# Side-chain replacements in an antibody Fv directed at a MerR family regulator

The target was a MerR family transcriptional regulator from Alphaproteobacteria, possibly a single domain of it: MITLDDLVHRHQRLTVTRIEAWIERGLLRPVDVQGAAQGGDLCCGFTPVDAARVSLLYELSEDLSFDDESLETVVDLIDQVHGLRHQIGTLAQAIAQQSEDVQRAIAAAVKTIEAGRR

The starting binder was an antibody Fv: VH: EVQLVESGGGLVQPGRSLRLSCAASGFTLLLAVIHWARQVPGKGLEWVSGIDPLFGETEYADSVKGRFAMSRDNAKNSLYLEMNSLRTEDTALYYCAKDAEDILGPRYSGMDVWGQGTTVTVSS VL: DIQMTQSPSSLSASVGDRVTITCRASQSVLDFLSWYQQKPGKAPKLLINSASDLQSGVPPWFSGSGSGTDFTLTISSLQPEDFATYYCQQSLNDTLTFGQGTKVEIK

This is the structural model for those sequences.
């Protein structure tokens, strides 16, 4: 688990207040520390995925000057793109497991569909 | 302007650990797919591991799975390869490399930016 | 893992020759296939992505073709700077694999 203090020290201009604001808005959802008392403000832990999300939020807010409302929209869109990218990869792997005839038929169909949209 | 620089290589005894570093400049590490690859002098290339952007998902070659771990430090725009339980067959020149795709492209593709490499020698 | 087998493992050629290197995958990789050039003491250089997409700054006498399991890198007129080792690499799966390499030497 990564502590709140560790996250803050990873980015020059990141503050505890900023992370807390993101949690309040639902942009970041840290995991409660297993078995820890719920009375402490510092009981929450952060996974490596949470740390990567903090880095994304930091880059968007600090480097691109996104306000919190814009962050919500952009992060949702990036999450959707990432999910679609994963789905496409899974589909490609499934297609590669089919016969050569099926693979060629799919490739030909894709070309026809793309040509029709041009 | 896009660069990757490896460091941390050296001579180490079998069974010991070593940490390699990869410093990135000219691009945002958070949105990039980064790999480690290695090459025994006079031999071919071998993929070692990769780390995805945002979610931090890592994948490893079977030869290193369970012994090597990748991590990222976005504040330093750097990646690390923790190599544990080293074996003589891990002796190689280690490269970090940027995948040509990012979060907006296919999951993996070819590697269009490579570092100069850092040498790891595992020997008694 | 998807195994990538290159042929030949080495060849000798003269400047101006047409050189053909093949790469066979143990199972289909669709067009998720890349080609690299590596000169001694240097990092690999990506030449071709997606089986046939020539990368920026790569000379026009390089080309790639194929899909599925069989792929070809062609050097239409070999130049002095093209003597190097060439690798293919698949990227269909979550794990990447390289071919064993093809060394192109001066005759």
């Amino acid at each position: 688990m990564i502590t709140l203090d560790d996250l803050v020290h990873r980015h020059q201009r990141l503050t505890v207040t900023r992370i807390e604001a993101w949690i309040e808005r639902g942009l970041l959802r840290p995991v409660d520390v297993q078995g820890a008392a719920q009375g402490g403000d510092l009981c929450c832990g952060f996974t490596p995925v949470d740390a990567a999300r903090v880095s994304l939020l930091y880059e968007l807010s600090e480097d691109l000057s996104f306000d919190d409302e814009s962050l919500e929209t952009v992060v949702d869109l990036i999450d959707q793109v990432h999910g679609l990218r994963h789905q496409i990869g899974t589909l490609a792997q499934a297609i590669a497991q089919q016969s050569e005839d099926v693979q060629r038929a799919i490739a030909a169909a894709v070309k026809t569909i793309e040509a029709g949209r041009r | 302007e896009v660069q990757l620089v490896e460091s941390g290589g050296g001579l180490v005894q079998p069974g010991r650990s070593l940490r390699l570093s990869c410093a990135a400049s000219g691009f945002t590490l958070l949105l990039a797919v980064i790999h480690w690859a290695r090459q025994v002098p006079g031999k071919g290339l071998e993929w070692v591991s990769g780390i995805d952007p945002l979610f931090g998902e890592t994948e490893y070659a079977d030869s290193v799975k369970g012994r090597f771990a990748m991590s990222r430090d976005n504040a330093k725009n750097s990646l690390y390869l923790e190599m544990n339980s080293l074996r003589t067959e891990d002796t190689a020149l280690y490269y970090c490399a940027k995948d040509a795709e990012d979060i907006l492209g296919p999951r993996y593709s070819g590697m269009d930016v490579w570092g100069q490499g850092t040498t790891v020698t595992v020997s008694s | 893992d998807i195994q990538m087998t290159q042929s030949p493992s080495s060849l000798s050629a003269s400047v101006g020759d047409r050189v053909t290197i093949t790469c066979r995958a143990s199972q289909s990789v669709l067009d998720f296939l890349s080609w690299y050039q590596q000169k001694p003491g240097k990092a690999p250089k990506l030449l071709i992505n997606s089986a046939s997409d020539l990368q920026s700054g790569v000379p026009p006498w390089f080309s790639g073709s194929g899909s599925g399991t069989d792929f070809t890198l062609t050097i239409s007129s070999l130049q002095p700077e093209d003597f190097a080792t060439y690798y293919c690499q698949q990227s269909l799966n979550d794990t990447l694999t390289f071919g064993q390499g093809t060394k192109v030497e001066i005759k």

The site was largely helical. The heavy chain met target residues L56, I78, H82 and R85, while the light chain covered A92, Q93, I95, A96 and Q103. Binder residues carry the prefix H: (heavy) or L: (light), target residues carry none, and numbering is sequential along each chain. All structures and binding outcomes below were computed, and none was measured in an assay. Each variant was built on and compared with the current lead, initially the starting Fv.

## The third CDRs

The variant H:D102P + H:I103T + L:L92Q was predicted to bind far worse. The backbone of H:D102 had been hydrogen-bonded to R85, H:I103 had grazed V81 and R85, and L:L92 had rested against A92, Q93 and A96. The variant could not be placed reliably. Proline may have distorted CDR-H3, or the polar replacements may have weakened nonpolar contact.

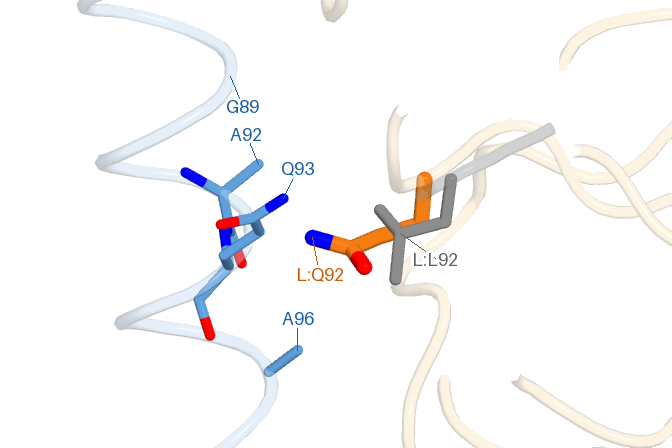
L:L92Q beside A92, Q93 and A96, with the old side chain gray, the new one orange and target residues blue. Each close-up shows one of several predicted models, with close polar atoms joined by dashes; the text follows the consensus of the predictions, so the two can differ.

## CDR-H1, CDR-H2 and the surface around L56

H:L54A gave a predicted gain and became the current lead. The CDR-H2 leucine had lain against I78, whereas alanine only brushed A52 and L56. H:L30 meanwhile gained contact with E59, suggesting that the smaller side chain let the neighboring loop settle closer.

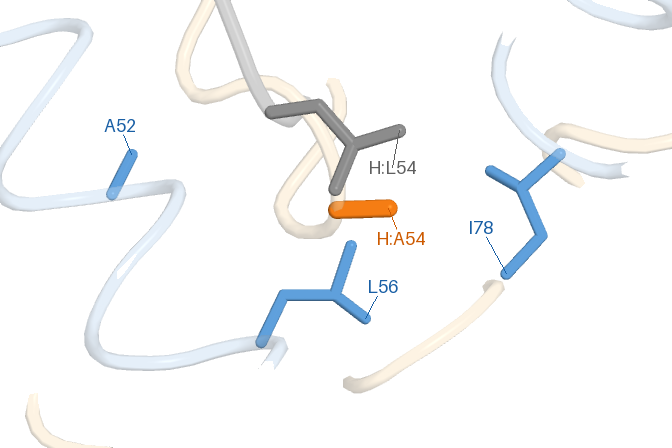
H:L54A with A52, L56 and I78.

H:L31F + L:N93T was expected to enhance affinity and was also carried forward. In CDR-H1, H:L31 had made no persistent contact, but phenylalanine reached the nonpolar I78. L:T93 skimmed Q93 as asparagine had, and L:L92 lost A96. The aromatic contact was the likelier explanation, although it was not tested alone.

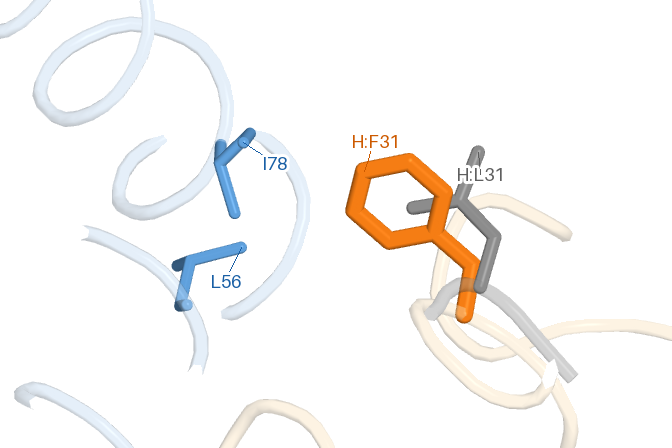
H:L31F with L56 and I78.

H:T28R left predicted binding about the same and was not retained. Threonine had no steady partner, and arginine only grazed D63 and L64, forming no salt bridge despite the nearby negative charge.

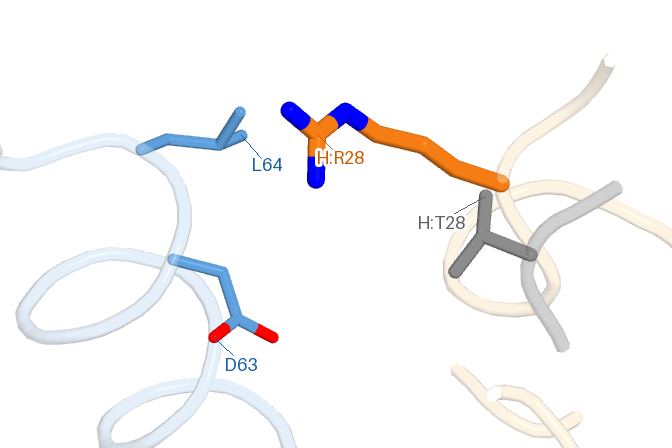
H:T28R with D63 and L64.

With H:L30A, the Fv was less likely to bind, by the model. Leucine had pressed against L56 and E59, which alanine scarcely reached, and H:F31 lost I78. The longer side chain probably helped seat CDR-H1.

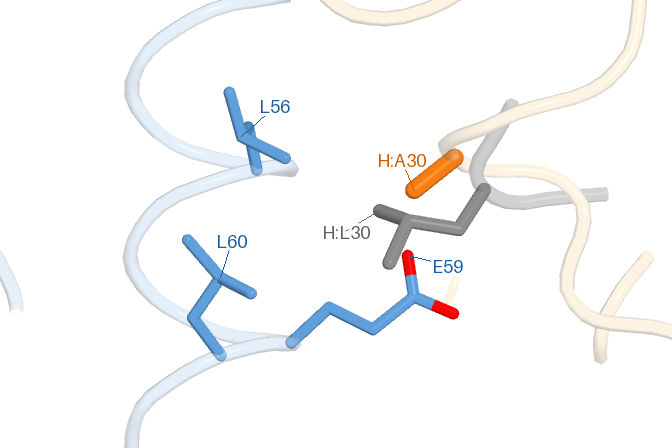
H:L30A with L56, E59 and L60.

## The heavy-chain loops around E59, I78 and R85

H:T28R + H:P106L + L:T95V was predicted to bind better and became the current lead. This time H:R28 formed salt bridges with E59 and D63. In CDR-H3, H:L106 lay against I88, which proline had only skimmed, while L:95 made no lasting contact as either residue. H:F31 shifted from I78 to L64, and H:D52 paired with R85. Since arginine alone had been neutral, the gain presumably needed a companion replacement, plausibly the leucine.

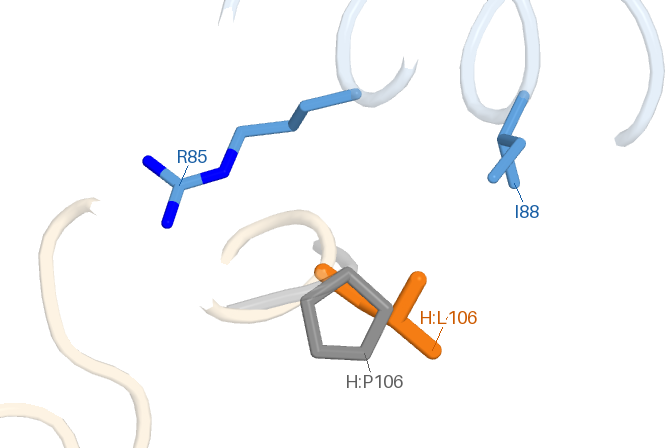
H:P106L with R85 and I88.

H:F55V produced a predicted loss. The CDR-H2 phenylalanine had spanned I78 and H82, but valine kept only H82, apparently being too short to cover both.

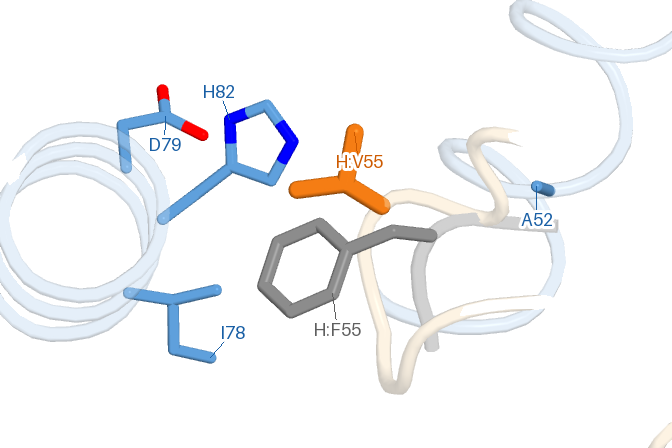
H:F55V with A52, I78, D79 and H82.

H:A54S + H:I103Y + L:L30G was expected to reduce affinity sharply. In the current lead, H:A54 brushed A52 and L56, H:I103 met I78 and hydrogen-bonded to R85 through its backbone, and L:L30 covered A92, I95, A96 and Q103. No dependable complex emerged for the variant. Tyrosine may have crowded the interface, or glycine may have left the light chain's nonpolar patch uncovered.

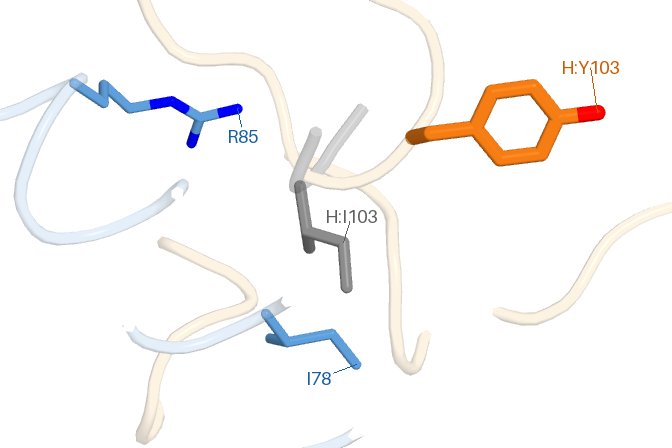
H:I103Y laid onto the earlier design's pose, with I78 and R85.

For H:L30V + H:I103M + H:S109A, the prediction was weaker binding. Valine kept E59 but lost L56, while methionine kept I78 but lost the backbone bond to R85, as did H:D102. H:109 had no stable contact before or after. Either the shorter reach in CDR-H1 or the loosened hold on R85 could have been responsible.

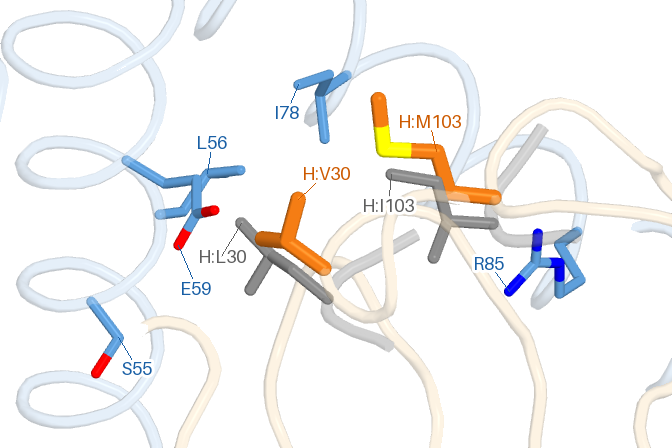
H:I103M and H:L30V with L56, E59, I78 and R85.

A large predicted loss followed H:G105L + H:L106Y + L:L92T. H:G105 had bonded to R85 through its backbone, H:L106 had met I88, and L:L92 had contacted A92 and Q93. The variant's placement was too uncertain to assign contacts. Adjacent bulky replacements may have overfilled the space around R85, though the shortened light-chain residue could also have mattered.

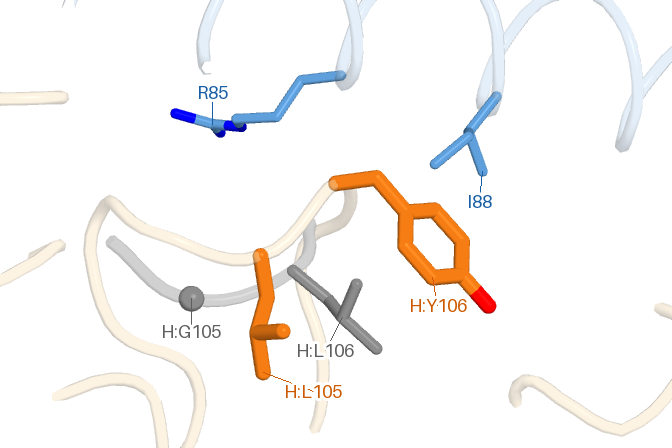
H:L106Y and H:G105L with R85 and I88.

H:A100L was predicted to bind worse. Neither side chain at this CDR-H3 position held a target contact, so the effect was probably indirect. H:A54 gained L56 and H:R107 gained I88, but framework residue H:R72 lost its salt bridge with E59, consistent with a shift in how the Fv sat.

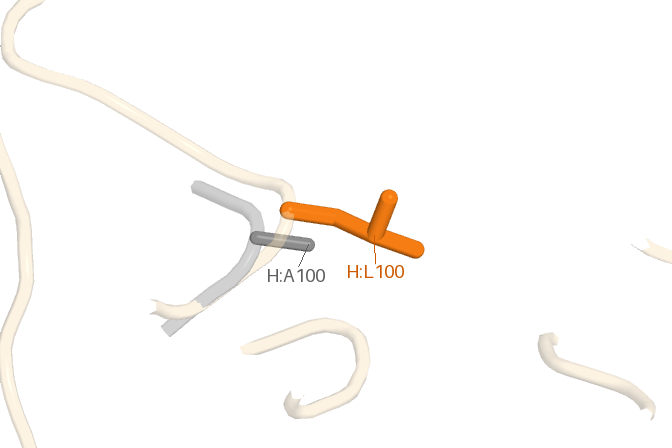
H:A100L, with no target residue close enough to be drawn.

## Nonpolar patches and the loops beside them

H:F31L + H:E57D + L:L30R made the Fv far less likely to bind, by the model. H:F31 had lain among L56, L60 and L64, H:E57 had hydrogen-bonded to H82 and H86, and L:L30 had covered the patch around A92 and A96. No credible pose was found. Shortening the heavy-chain residues could have broken their contacts, and arginine's charge seemed ill suited to the mostly nonpolar patch.

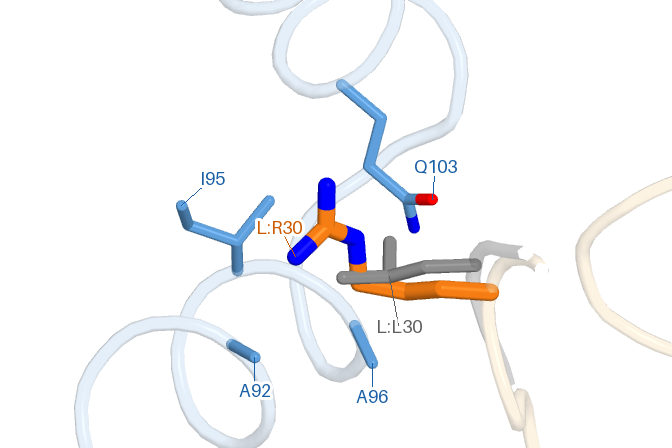
L:L30R with A92, I95, A96 and Q103.

The combination H:L30F + H:P53A + H:L106W brought a large predicted loss. Phenylalanine retained L56 but not E59, alanine gave up proline's light contact with A52, and tryptophan met I88 as leucine had. H:F31 also lost L64. The larger rings may have displaced the loops, but these modest contact changes did not fully explain the size of the loss.

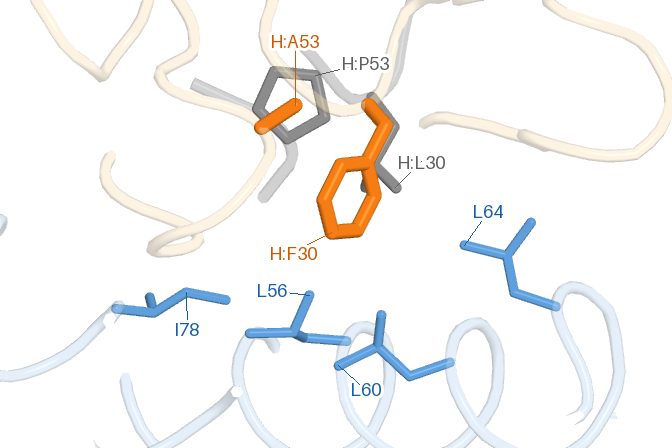
H:L30F and H:P53A with L56, L60, L64 and I78, the old binder laid onto the new pose.

Predicted affinity was essentially unchanged by H:G105S, which was not adopted. Serine preserved glycine's backbone hydrogen bond to R85, suggesting room for a small side chain.

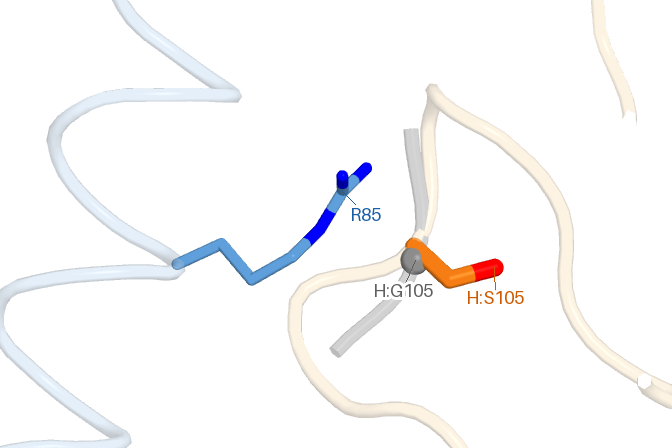
H:G105S with R85.

H:L30S + H:F31W + H:F55L was expected to reduce affinity. Serine hydrogen-bonded to E59 but lost L56. Tryptophan kept L60 and exchanged L56 and L64 for I78, while H:L55 kept H82 and exchanged I78 for V49. Although H:R28 gained packing against E59, the salt bridges from H:D52 to R85 and H:R72 to E59 disappeared. The new contacts apparently did not compensate.

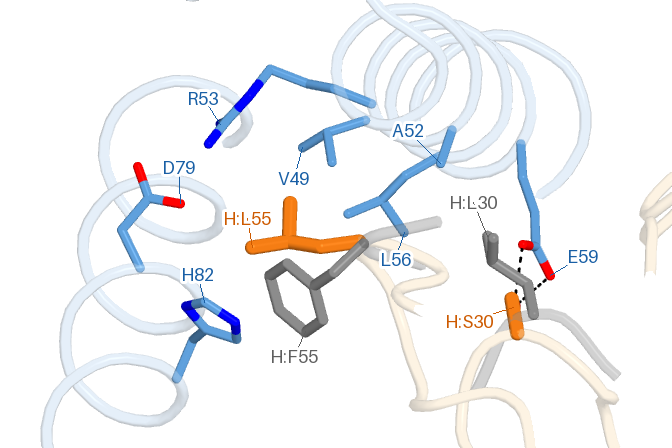
H:F55L and H:L30S with V49, L56, E59 and H82.

H:V33F + H:P53V + H:G105S yielded a predicted gain and was carried forward. In CDR-H1, phenylalanine lay against R85, which valine had only grazed. H:V53 brushed A52 as proline had, and H:S105 kept the backbone bond to R85. H:L106 gained L84, while H:D102 lost its bond to R85. With serine neutral alone, the favorable pairing of an aromatic ring with arginine was a plausible but unisolated cause.

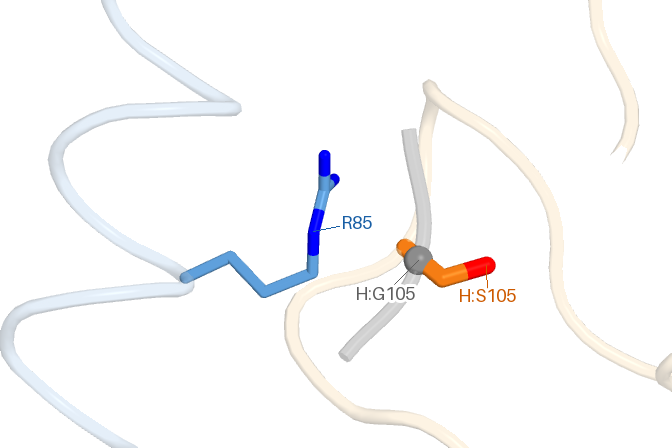
H:G105S with R85.

## The interface as a whole

The best design carried H:T28R + H:L31F + H:V33F + H:P53V + H:L54A + H:G105S + H:P106L + L:N93T + L:T95V. It was predicted to bind far better than the starting Fv, with a confidently modelled interface.

Its sequence was: VH: EVQLVESGGGLVQPGRSLRLSCAASGFRLLFAFIHWARQVPGKGLEWVSGIDVAFGETEYADSVKGRFAMSRDNAKNSLYLEMNSLRTEDTALYYCAKDAEDILSLRYSGMDVWGQGTTVTVSS VL: DIQMTQSPSSLSASVGDRVTITCRASQSVLDFLSWYQQKPGKAPKLLINSASDLQSGVPPWFSGSGSGTDFTLTISSLQPEDFATYYCQQSLTDVLTFGQGTKVEIK

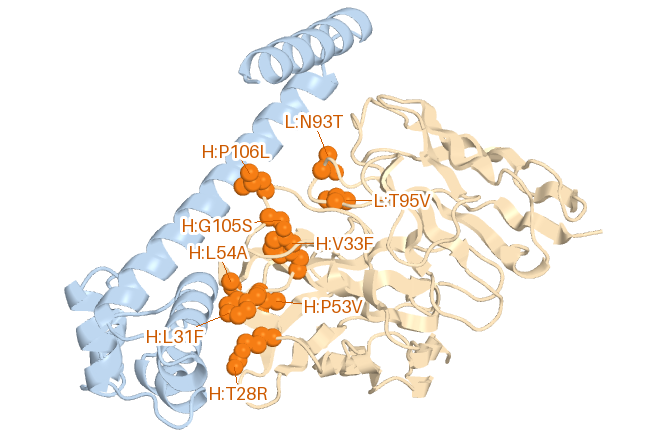
The final complex, with the target pale blue, the binder pale orange and side chains differing from the start as orange spheres.

The predictions favored surrounding R85 with an acidic H:D52, aromatic H:F33 and H:Y108, and backbone hydrogen bonds from H:103 and a small residue at H:105. Acidic E59 and D63 were matched by H:R28, helpful only in combination, with H:R72 also pairing with E59. H:E57 supplied hydrogen bonds to H82 and H86, and framework H:N74 to H11 and S55.

Elsewhere, the predictions favored nonpolar side chains of fitting size: leucine at H:30 for L56, phenylalanine at H:31 for L60 and L64, phenylalanine at H:55 and isoleucine at H:103 for I78, and leucine at H:106 for L84 and I88. Alanine was preferred to leucine at H:54, and leucines at L:30 and L:92 covered the surface around A92.

The clearest changes to avoid were shortening H:L30 or H:F55 and enlarging H:A100 to leucine. Proline at H:102, large aromatics at H:103 or H:106, and replacements of L:L30 or L:L92 all accompanied large predicted losses, but only in combinations, so their individual costs remained uncertain.